Substitutions in a minibinder against a flavin-dependent oxidoreductase

A histidine sits in the middle of this site, on the target strand that the binder pairs with, flanked by hydrophobic helix faces and loops. The target is an LLM class flavin-dependent oxidoreductase from Gammaproteobacteria, possibly just one domain of it. All structures and binding effects here are computed rather than measured, so they may be mistaken.

Target sequence: MDMLPKPASGRLPLIVTGGSQQSPEWIAGHGDGWMLYPRALETQARILDDWRAHTRALGRGVRPAMQPLYIDLSPDPDAAPEPIHLGLRGGVRALRHYLETLEAIGVNHVALNLRFNRADIDDTLYRLADDILPAFSPQGETRP

Starting binder, 64 residues: QDVKVVYDDDGDILAFELDPSYFSPNTFILTAIVEDDDDDDTYRLILLEGNKIEEIAKVKVEKQ

Predicted starting complex, target first:
């Protein structure tokens, strides 16, 4: 059971993971957020919509959703996307599009796991910062 | 640090749970998880924000 994290603050938030076997209804009523395993984006969108409808019906505010993702970022920026175990292989263009779709369906945090990344890790981190991150900048600018 | 570990279906470390205070419902945050080269079973949690790469934590996961 993975429901009792210990944050640095004095309050103990409850993030529910996809492996908890809890219904979306239960998570909506009891969780401070949800960590969802990767799955097909249209399925993930439906799951998130359902969860947030339950949260809204209970009078709770919108809660954050998080998704991990294994990545294998190709040095070729135009490498086509290819599924890997719980993740994505492809170039920066493919990864940017995938992450933009996750943002659009309401995911608030993606944890990129570089375990299966074949290219140099430091080079990959710089490419993520230079080529991906600007699309998701927290500069406070919204696109009205 | 009491960081919750998220495992994949093979028992490998997939992610670490961040305190929800790092994000809000209308934001989008990227992090990276990298195994530390110098210390086995230690993972670097890296925040990708603005124009920077910032390590925000190192997490030691003991095998038992």
């Amino acid at each position: 059971m993975d429901m009792l994290p210990k944050p640095a603050s004095g309050r103990l938030p409850l993030i529910v993971t996809g492996g908890s076997q809890q219904s979306p209804e239960w998570i909506a009523g009891h969780g401070d957020g949800w960590m969802l395993y990767p799955r097909a984006l249209e399925t993930q969108a439906r799951i998130l919509d359902d969860w947030r409808a339950h949260t809204r019906a209970l009078g709770r505010g919108v809660r954050p959703a998080m998704q991990p993702l294994y990545i294998d970022l190709s040095p070729d920026p135009d490498a086509a996307p290819e599924p890997i175990h719980l993740g994505l292989r492809g170039g920066v263009r493919a990864l940017r599009h995938y992450l933009e779709t996750l943002e659009a369906i309401g995911v608030n945090h993606v944890a990129l796991n570089l375990r299966f990344n074949r290219a140099d890790i430091d080079d990959t981190l710089y490419r993520l910062a230079d080529d991906i991150l600007p699309a998701f900048s927290p500069q406070g600018e919204t696109r009205p | 640090q009491d960081v919750k570990v998220v495992y994949d279906d093979d028992g490998d470390i997939l992610a670490f749970e961040l305190d929800p205070s790092y994000f809000s419902p209308n934001t989008f945050i990227l992090t990276a998880i990298v195994e530390d080269d110098d210390d086995d079973d230690t993972y670097r949690l890296i925040l990708l924000e603005g124009n920077k790469i910032e390590e925000i934590a190192k997490v030691k996961v003991e095998k038992q």

That histidine is target H109. The binder's third strand runs alongside it, hydrogen bonding backbone to backbone from target N108 to L114. Substitutions are always in the binder, and each trial is made on the working design, meaning the best so far, initially the starting binder.

Relative to the working design, D2->E/L48->D is predicted to bind far worse. Binder position 2 has no steady contact either way. Binder L48, on the fourth strand, packs against target helix residues L128 and L133, while aspartate keeps only L133. A charge among leucines is probably costly.

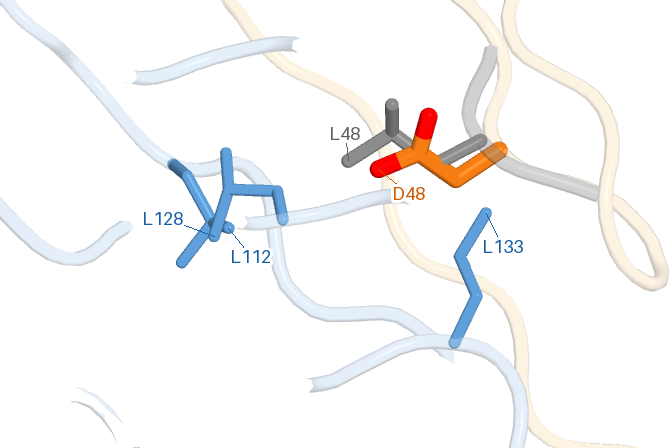
L48->D near target L112, L128 and L133, with the old side chain gray, the new one orange and target residues blue. Only one of the repeated predictions is pictured each time, with dashes for its possible hydrogen bonds; the description keeps to bonds found in a majority of the models.

The way I see it, D2->E/P25->V is a predicted non-event for binding. Valine at loop position 25 keeps the proline's contact with target V62 and its backbone hydrogen bond to N108, adding R63 and P64 to no apparent benefit. Since D2->E is tolerated here, L48->D likely explains the previous loss.

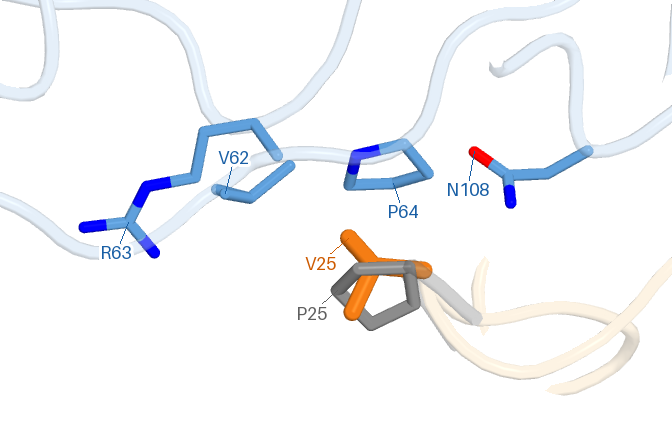
P25->V near target V62, R63, P64 and N108.

The A15->P/E17->R/L30->M/L48->G variant's modeled binding falls far below the working design's. Methionine 30 still finds hydrophobic partners, but glycine 48 leaves target L128 and arginine 17 leaves target I15. Proline 15 removes a backbone NH from the second strand. The pose shifts and the first strand loses its hydrogen bonds to target Y37 and Y70, with no single culprit identifiable.

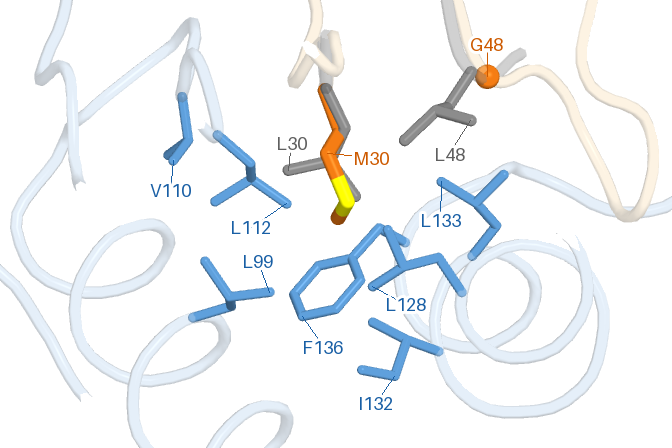
L30->M and L48->G near target L99, V110, L128, L133 and F136.

If I had to sum up the prediction for E17->D/G50->A, it'd be much worse. The shorter acid at loop position 17 no longer reaches target I15, and alanine 50 only grazes target L133. The binder shifts again, losing the same first-strand bonds. These small local changes don't fully explain such a drop.

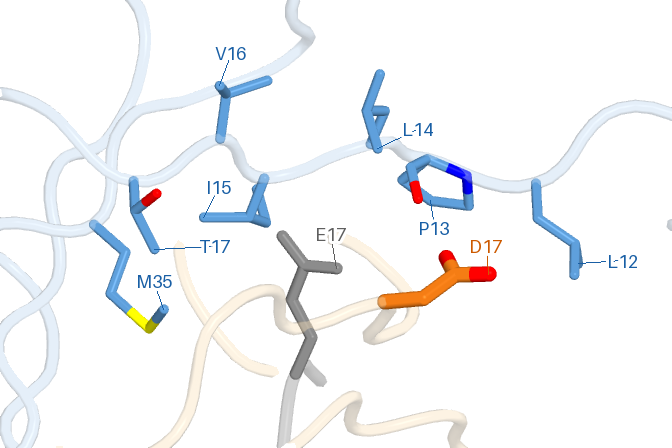
E17->D near target I15, T17 and M35.

When L14->F/F23->V/I33->V/D37->K is modeled, the complex is stabilized, and this becomes the working design. On the second strand, phenylalanine 14 keeps the leucine's contacts with target Y37, P68 and Y70 and adds P38, L69 and L86, suggesting a fuller fit among rings and hydrophobic side chains. Lysine 37 forms a salt bridge with target D122, where aspartate had no steady contact. Both valines preserve their predecessors' contacts. The credit belongs to the set.

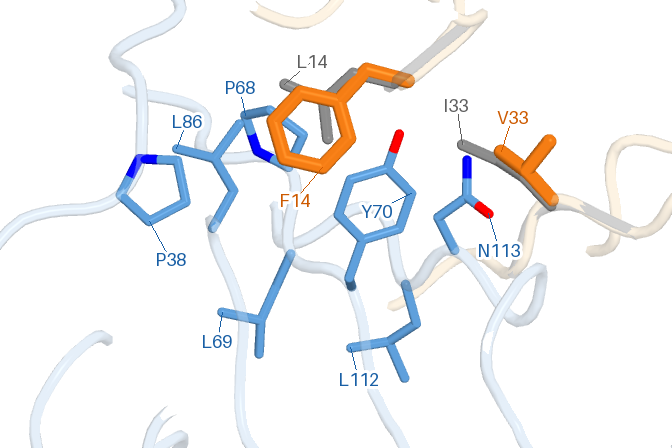
L14->F and I33->V near target P38, P68, L69, Y70, L86 and N113.

Against this new working design, F14->Y/E17->L/L18->M/L48->M is computed to bind far worse. Tyrosine 14 loses target P38, L69 and L86 and the backbone bond to N113, perhaps because its hydroxyl fits poorly there. Leucine 17 leaves target I15, and methionine 18 trades target H109 for I15 and M66. Methionine 48 keeps the leucine's partners and adds target L112.

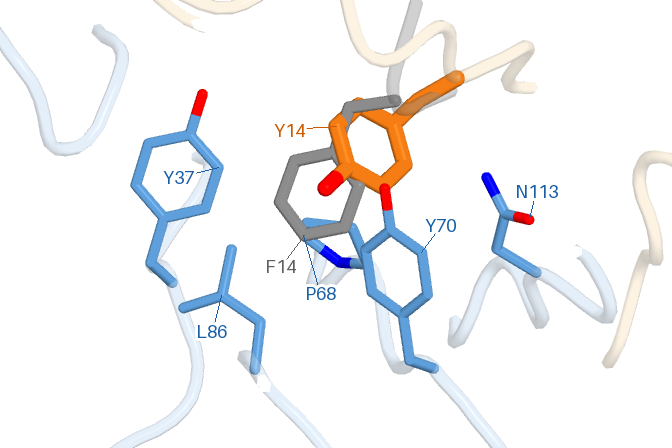
F14->Y, with the old binder overlaid on the new pose, near target Y37, P68, Y70, L86 and N113.

I read D8->E/D9->E/T31->L/L48->F as a large predicted loss for binding. The longer acids give up hydrogen bonds to target Y70 and H85, although glutamate 9 finds Y37. Leucine 31 keeps the strand pairing but lacks the hydroxyl to bond with target H109. Phenylalanine 48 touches more of the target helix, which apparently cannot offset the rest.

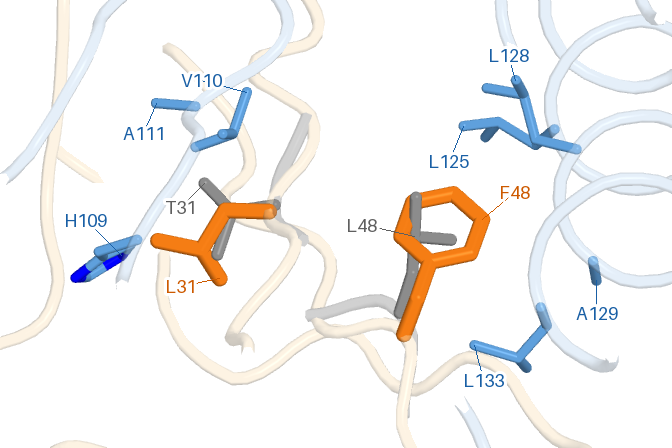
T31->L and L48->F near target H109, A111, L125, L128, A129 and L133.

In the model, the P25->R/L30->Y/A32->I/V34->A variant badly underperforms the working design. The third strand slips by one residue, so binder positions 30 and 32 take over the backbone bonds of 31 and 33. Tyrosine 30 abandons target L99 and L133, alanine 34 loses I121 and L125, and arginine 25 leaves V62 through P64. Pairing alone seems insufficient without the side-chain packing.

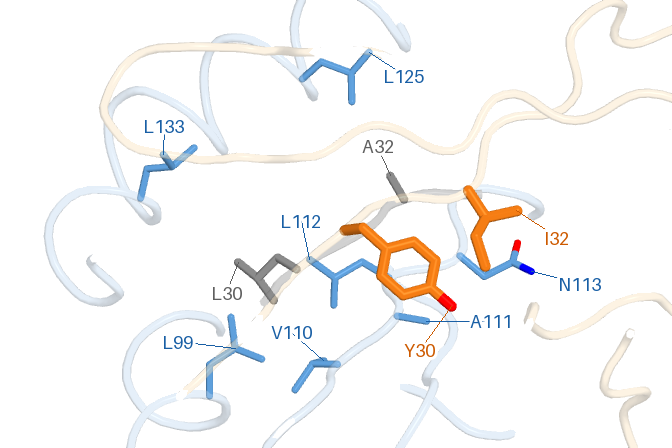
L30->Y and A32->I near target L99, V110, A111, L112 and N113.

In a word, the prediction for Y7->F/N51->G is neutral. The pose shifts, and phenylalanine 7 packs on target M35, P68 and A111 in place of the tyrosine's backbone bond to Y37. Binder D8 loses target Y70, while binder V3 and K4 pick up target P13. Position 51 stays peripheral. It looks like an even trade, and the working design stands.

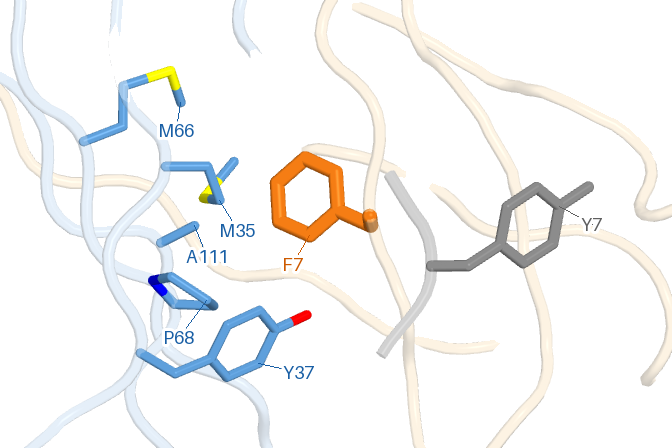
Y7->F, with the old binder overlaid on the new pose, near target M35, Y37, P68 and A111.

Modeling E17->L/P25->I/F28->M/I29->E destabilizes the complex. Leucine 17 gains target T17 and M35, and methionine 28 keeps all the phenylalanine's partners. However, glutamate 29 stops packing on target H109, and binder positions 24, 25 and 27 lose their backbone bonds to target N108. Loosening that loop may outweigh the extra packing.

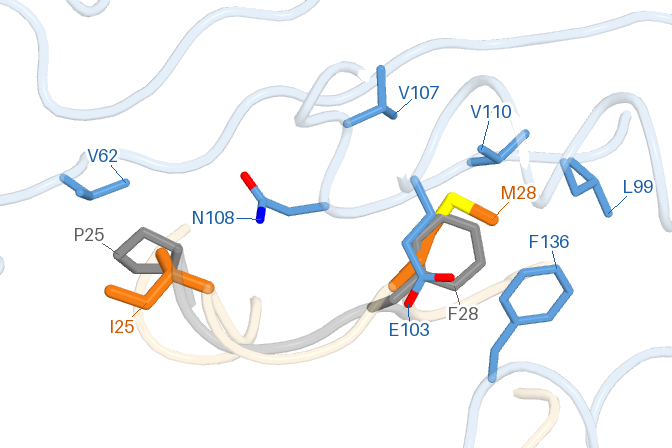
F28->M and P25->I near target V62, L99, E103, V107, N108 and F136.

Compared with the working design, L18->N/F28->Y/L48->V/E49->G is expected to bind far worse. Asparagine 18 leaves target H109, and tyrosine 28 loses V107 and V110, possibly because its hydroxyl resists burial. Valine 48 still reaches the target helix and position 49 stays marginal. Binder V23 also comes off target P64 and M66.

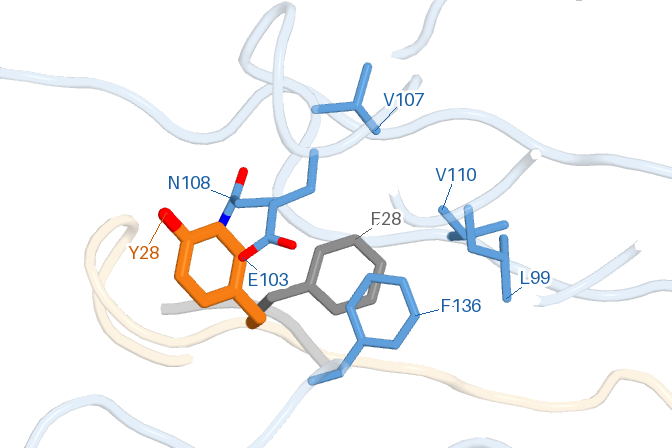
F28->Y near target L99, E103, V107, V110 and F136.

As I see it, I13->V/E17->I is a predicted gain for binding, and it is carried forward. Valine 13 keeps the backbone bond to target N113. Isoleucine 17 packs on target M35 as well as I15, and binder A15 also settles against M35. A nonpolar side chain plausibly suits that patch better than glutamate, though leucine appeared in losing combinations and neither substitution is tested alone.

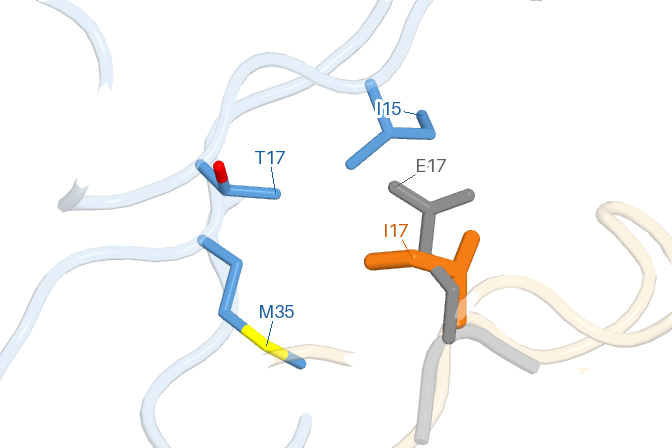
E17->I near target I15, T17 and M35.

The D10->E/V23->I variant's computed binding trails the updated working design by a wide margin. Glutamate 10 loses a faint contact with target H85, and isoleucine 23 keeps P64 and H109 but drops M66. The first strand's bonds to target Y37 and Y70 also go. Bulk alone is a poor explanation, since phenylalanine at 23 reached M66 in the starting binder.

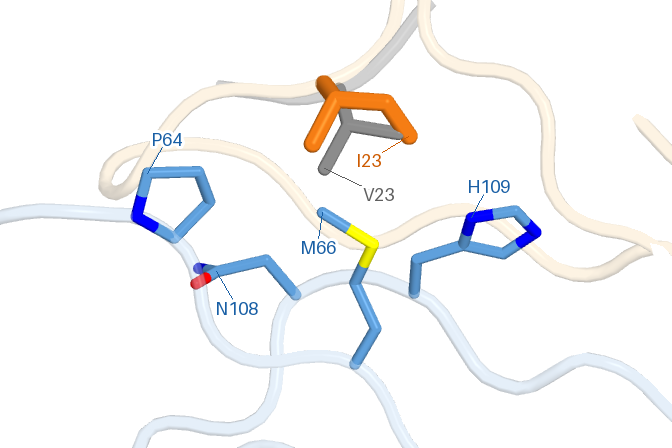
V23->I near target P64, M66, N108 and H109.

My summary of the prediction for A32->K/K52->V would be far worse. No reliable pose emerges, so there are no new contacts to interpret. Binder A32 lies just beside target L112 and L125, an unpromising spot for a long, charged side chain, while binder K52 only brushes target L133. Blaming position 32 remains a guess.

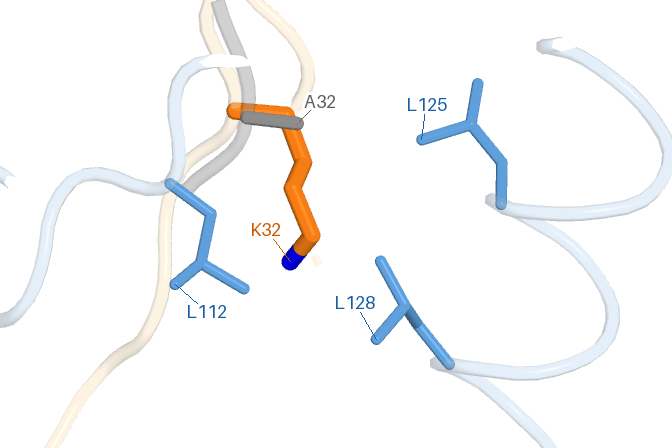
A32->K near target L112, L125 and L128.

With K4->L/L30->A, the modeled complex is less stable. Position 4 loses only a light touch on target T17. Binder L30 packs on target L99, V110, L133 and F136, whereas alanine reaches just L133, probably leaving that hydrophobic pocket underfilled.

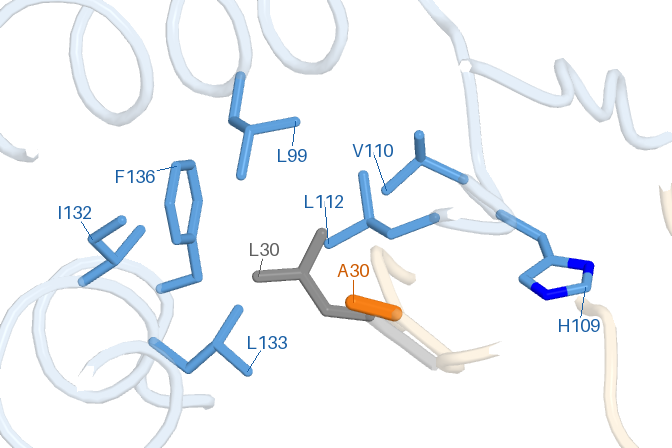
L30->A near target L99, V110, L133 and F136.

Next to the working design, K4->L/K37->D is predicted to bind worse. Leucine 4 now packs on target I15, while binder A15 loses target M35. Restoring aspartate 37 could bring repulsion from target D122, but the lysine only grazes that residue in the working design. K4->L also appears in the previous loss, so it may share the blame.

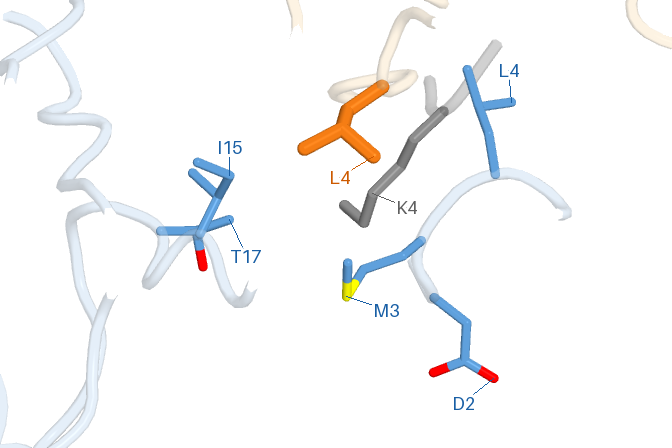
K4->L near target I15 and T17.

To my eye, K4->R/V23->L/P25->K/E35->D is a heavy predicted loss for binding. The pose shifts, leucine 23 keeps only target P64, and lysine 25 loses V62 through P64 and the bond to N108. Arginine 4 stays marginal. Aspartate 35 gains a salt bridge with target R115, apparently too little to make up for the displaced loop.

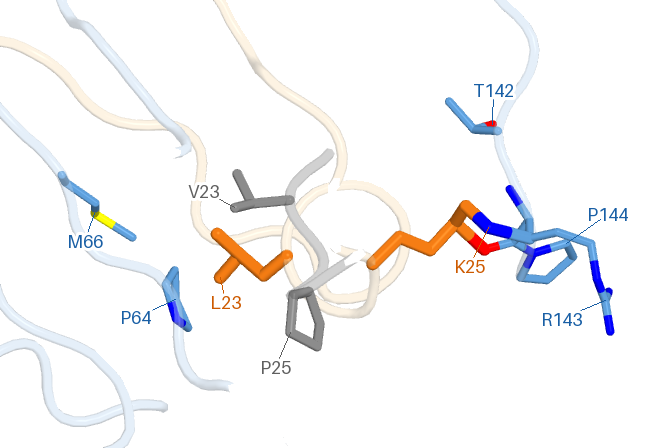
P25->K and V23->L, with the old binder overlaid on the new pose, near target P64, M66 and P144.

Predicted binding for the D8->H/P20->Y variant lags far behind the working design. Histidine 8 loses target Y70, as glutamate did, and neighboring binder residues let go of target Y37, H85 and R115. Tyrosine 20 adds target P64 and a bond to the backbone of target D32. The short aspartate may help seat this hairpin.

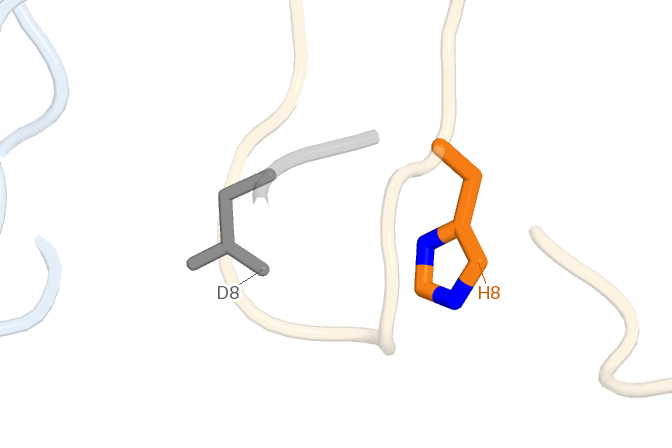
D8->H, with the old binder overlaid on the new pose and no target residue close enough to draw.

If I had to give K4->R/N51->Q one word, it'd be neutral, as modeled. Arginine 4 hydrogen bonds to the backbone of target I15, and glutamine 51 packs on target P134. These edge contacts seem to add little, and neither substitution is kept.

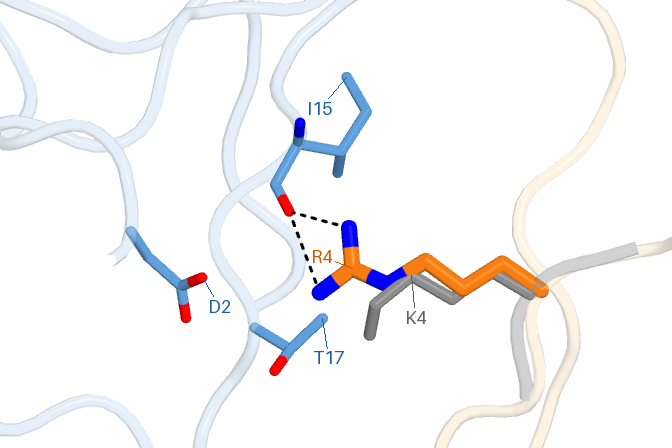
K4->R near target I15 and T17.

The best design overall carries I13->V/L14->F/E17->I/F23->V/I33->V/D37->K. It is predicted to bind far better than the starting binder, with a confidently modeled interface.

Final binder: QDVKVVYDDDGDVFAFILDPSYVSPNTFILTAVVEDKDDDDTYRLILLEGNKIEEIAKVKVEKQ

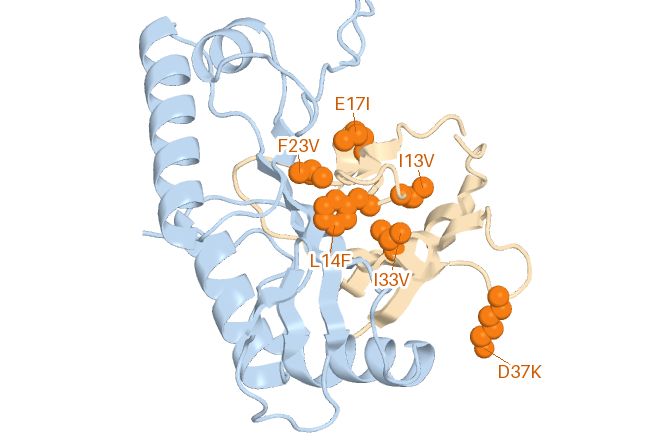
The whole final complex, with the target pale blue, the binder pale orange and side chains that differ from the start as orange spheres.

The predictions favor a binder strand paired in register with target N108 through L114, with binder I29 and T31 against target H109. They favor hydrophobic side chains beside it: binder F28 and L30 against target L99, V110 and F136, binder V34 against target I121, and binder L48 against target L128 and L133, with a small alanine at 32. Every replacement of binder L48 fares badly in the models, though always alongside other substitutions.

Elsewhere, the favored binder has phenylalanine at 14 among target Y37, P68 and Y70, isoleucine at 17 on target I15 and M35, and aspartate at 8 bonded to target Y70. Valine at 23 and proline or valine at 25 suit the target's V62 to M66 stretch, and lysine at 37 sits near target D122. Since most substitutions come in groups, these preferences are inferences. The predictions argue against charges at binder positions 25, 29, 32 and 48, tyrosine at 14, 28 or 30, and trading core packing or the bonds to target N108 for extra contacts at the rim.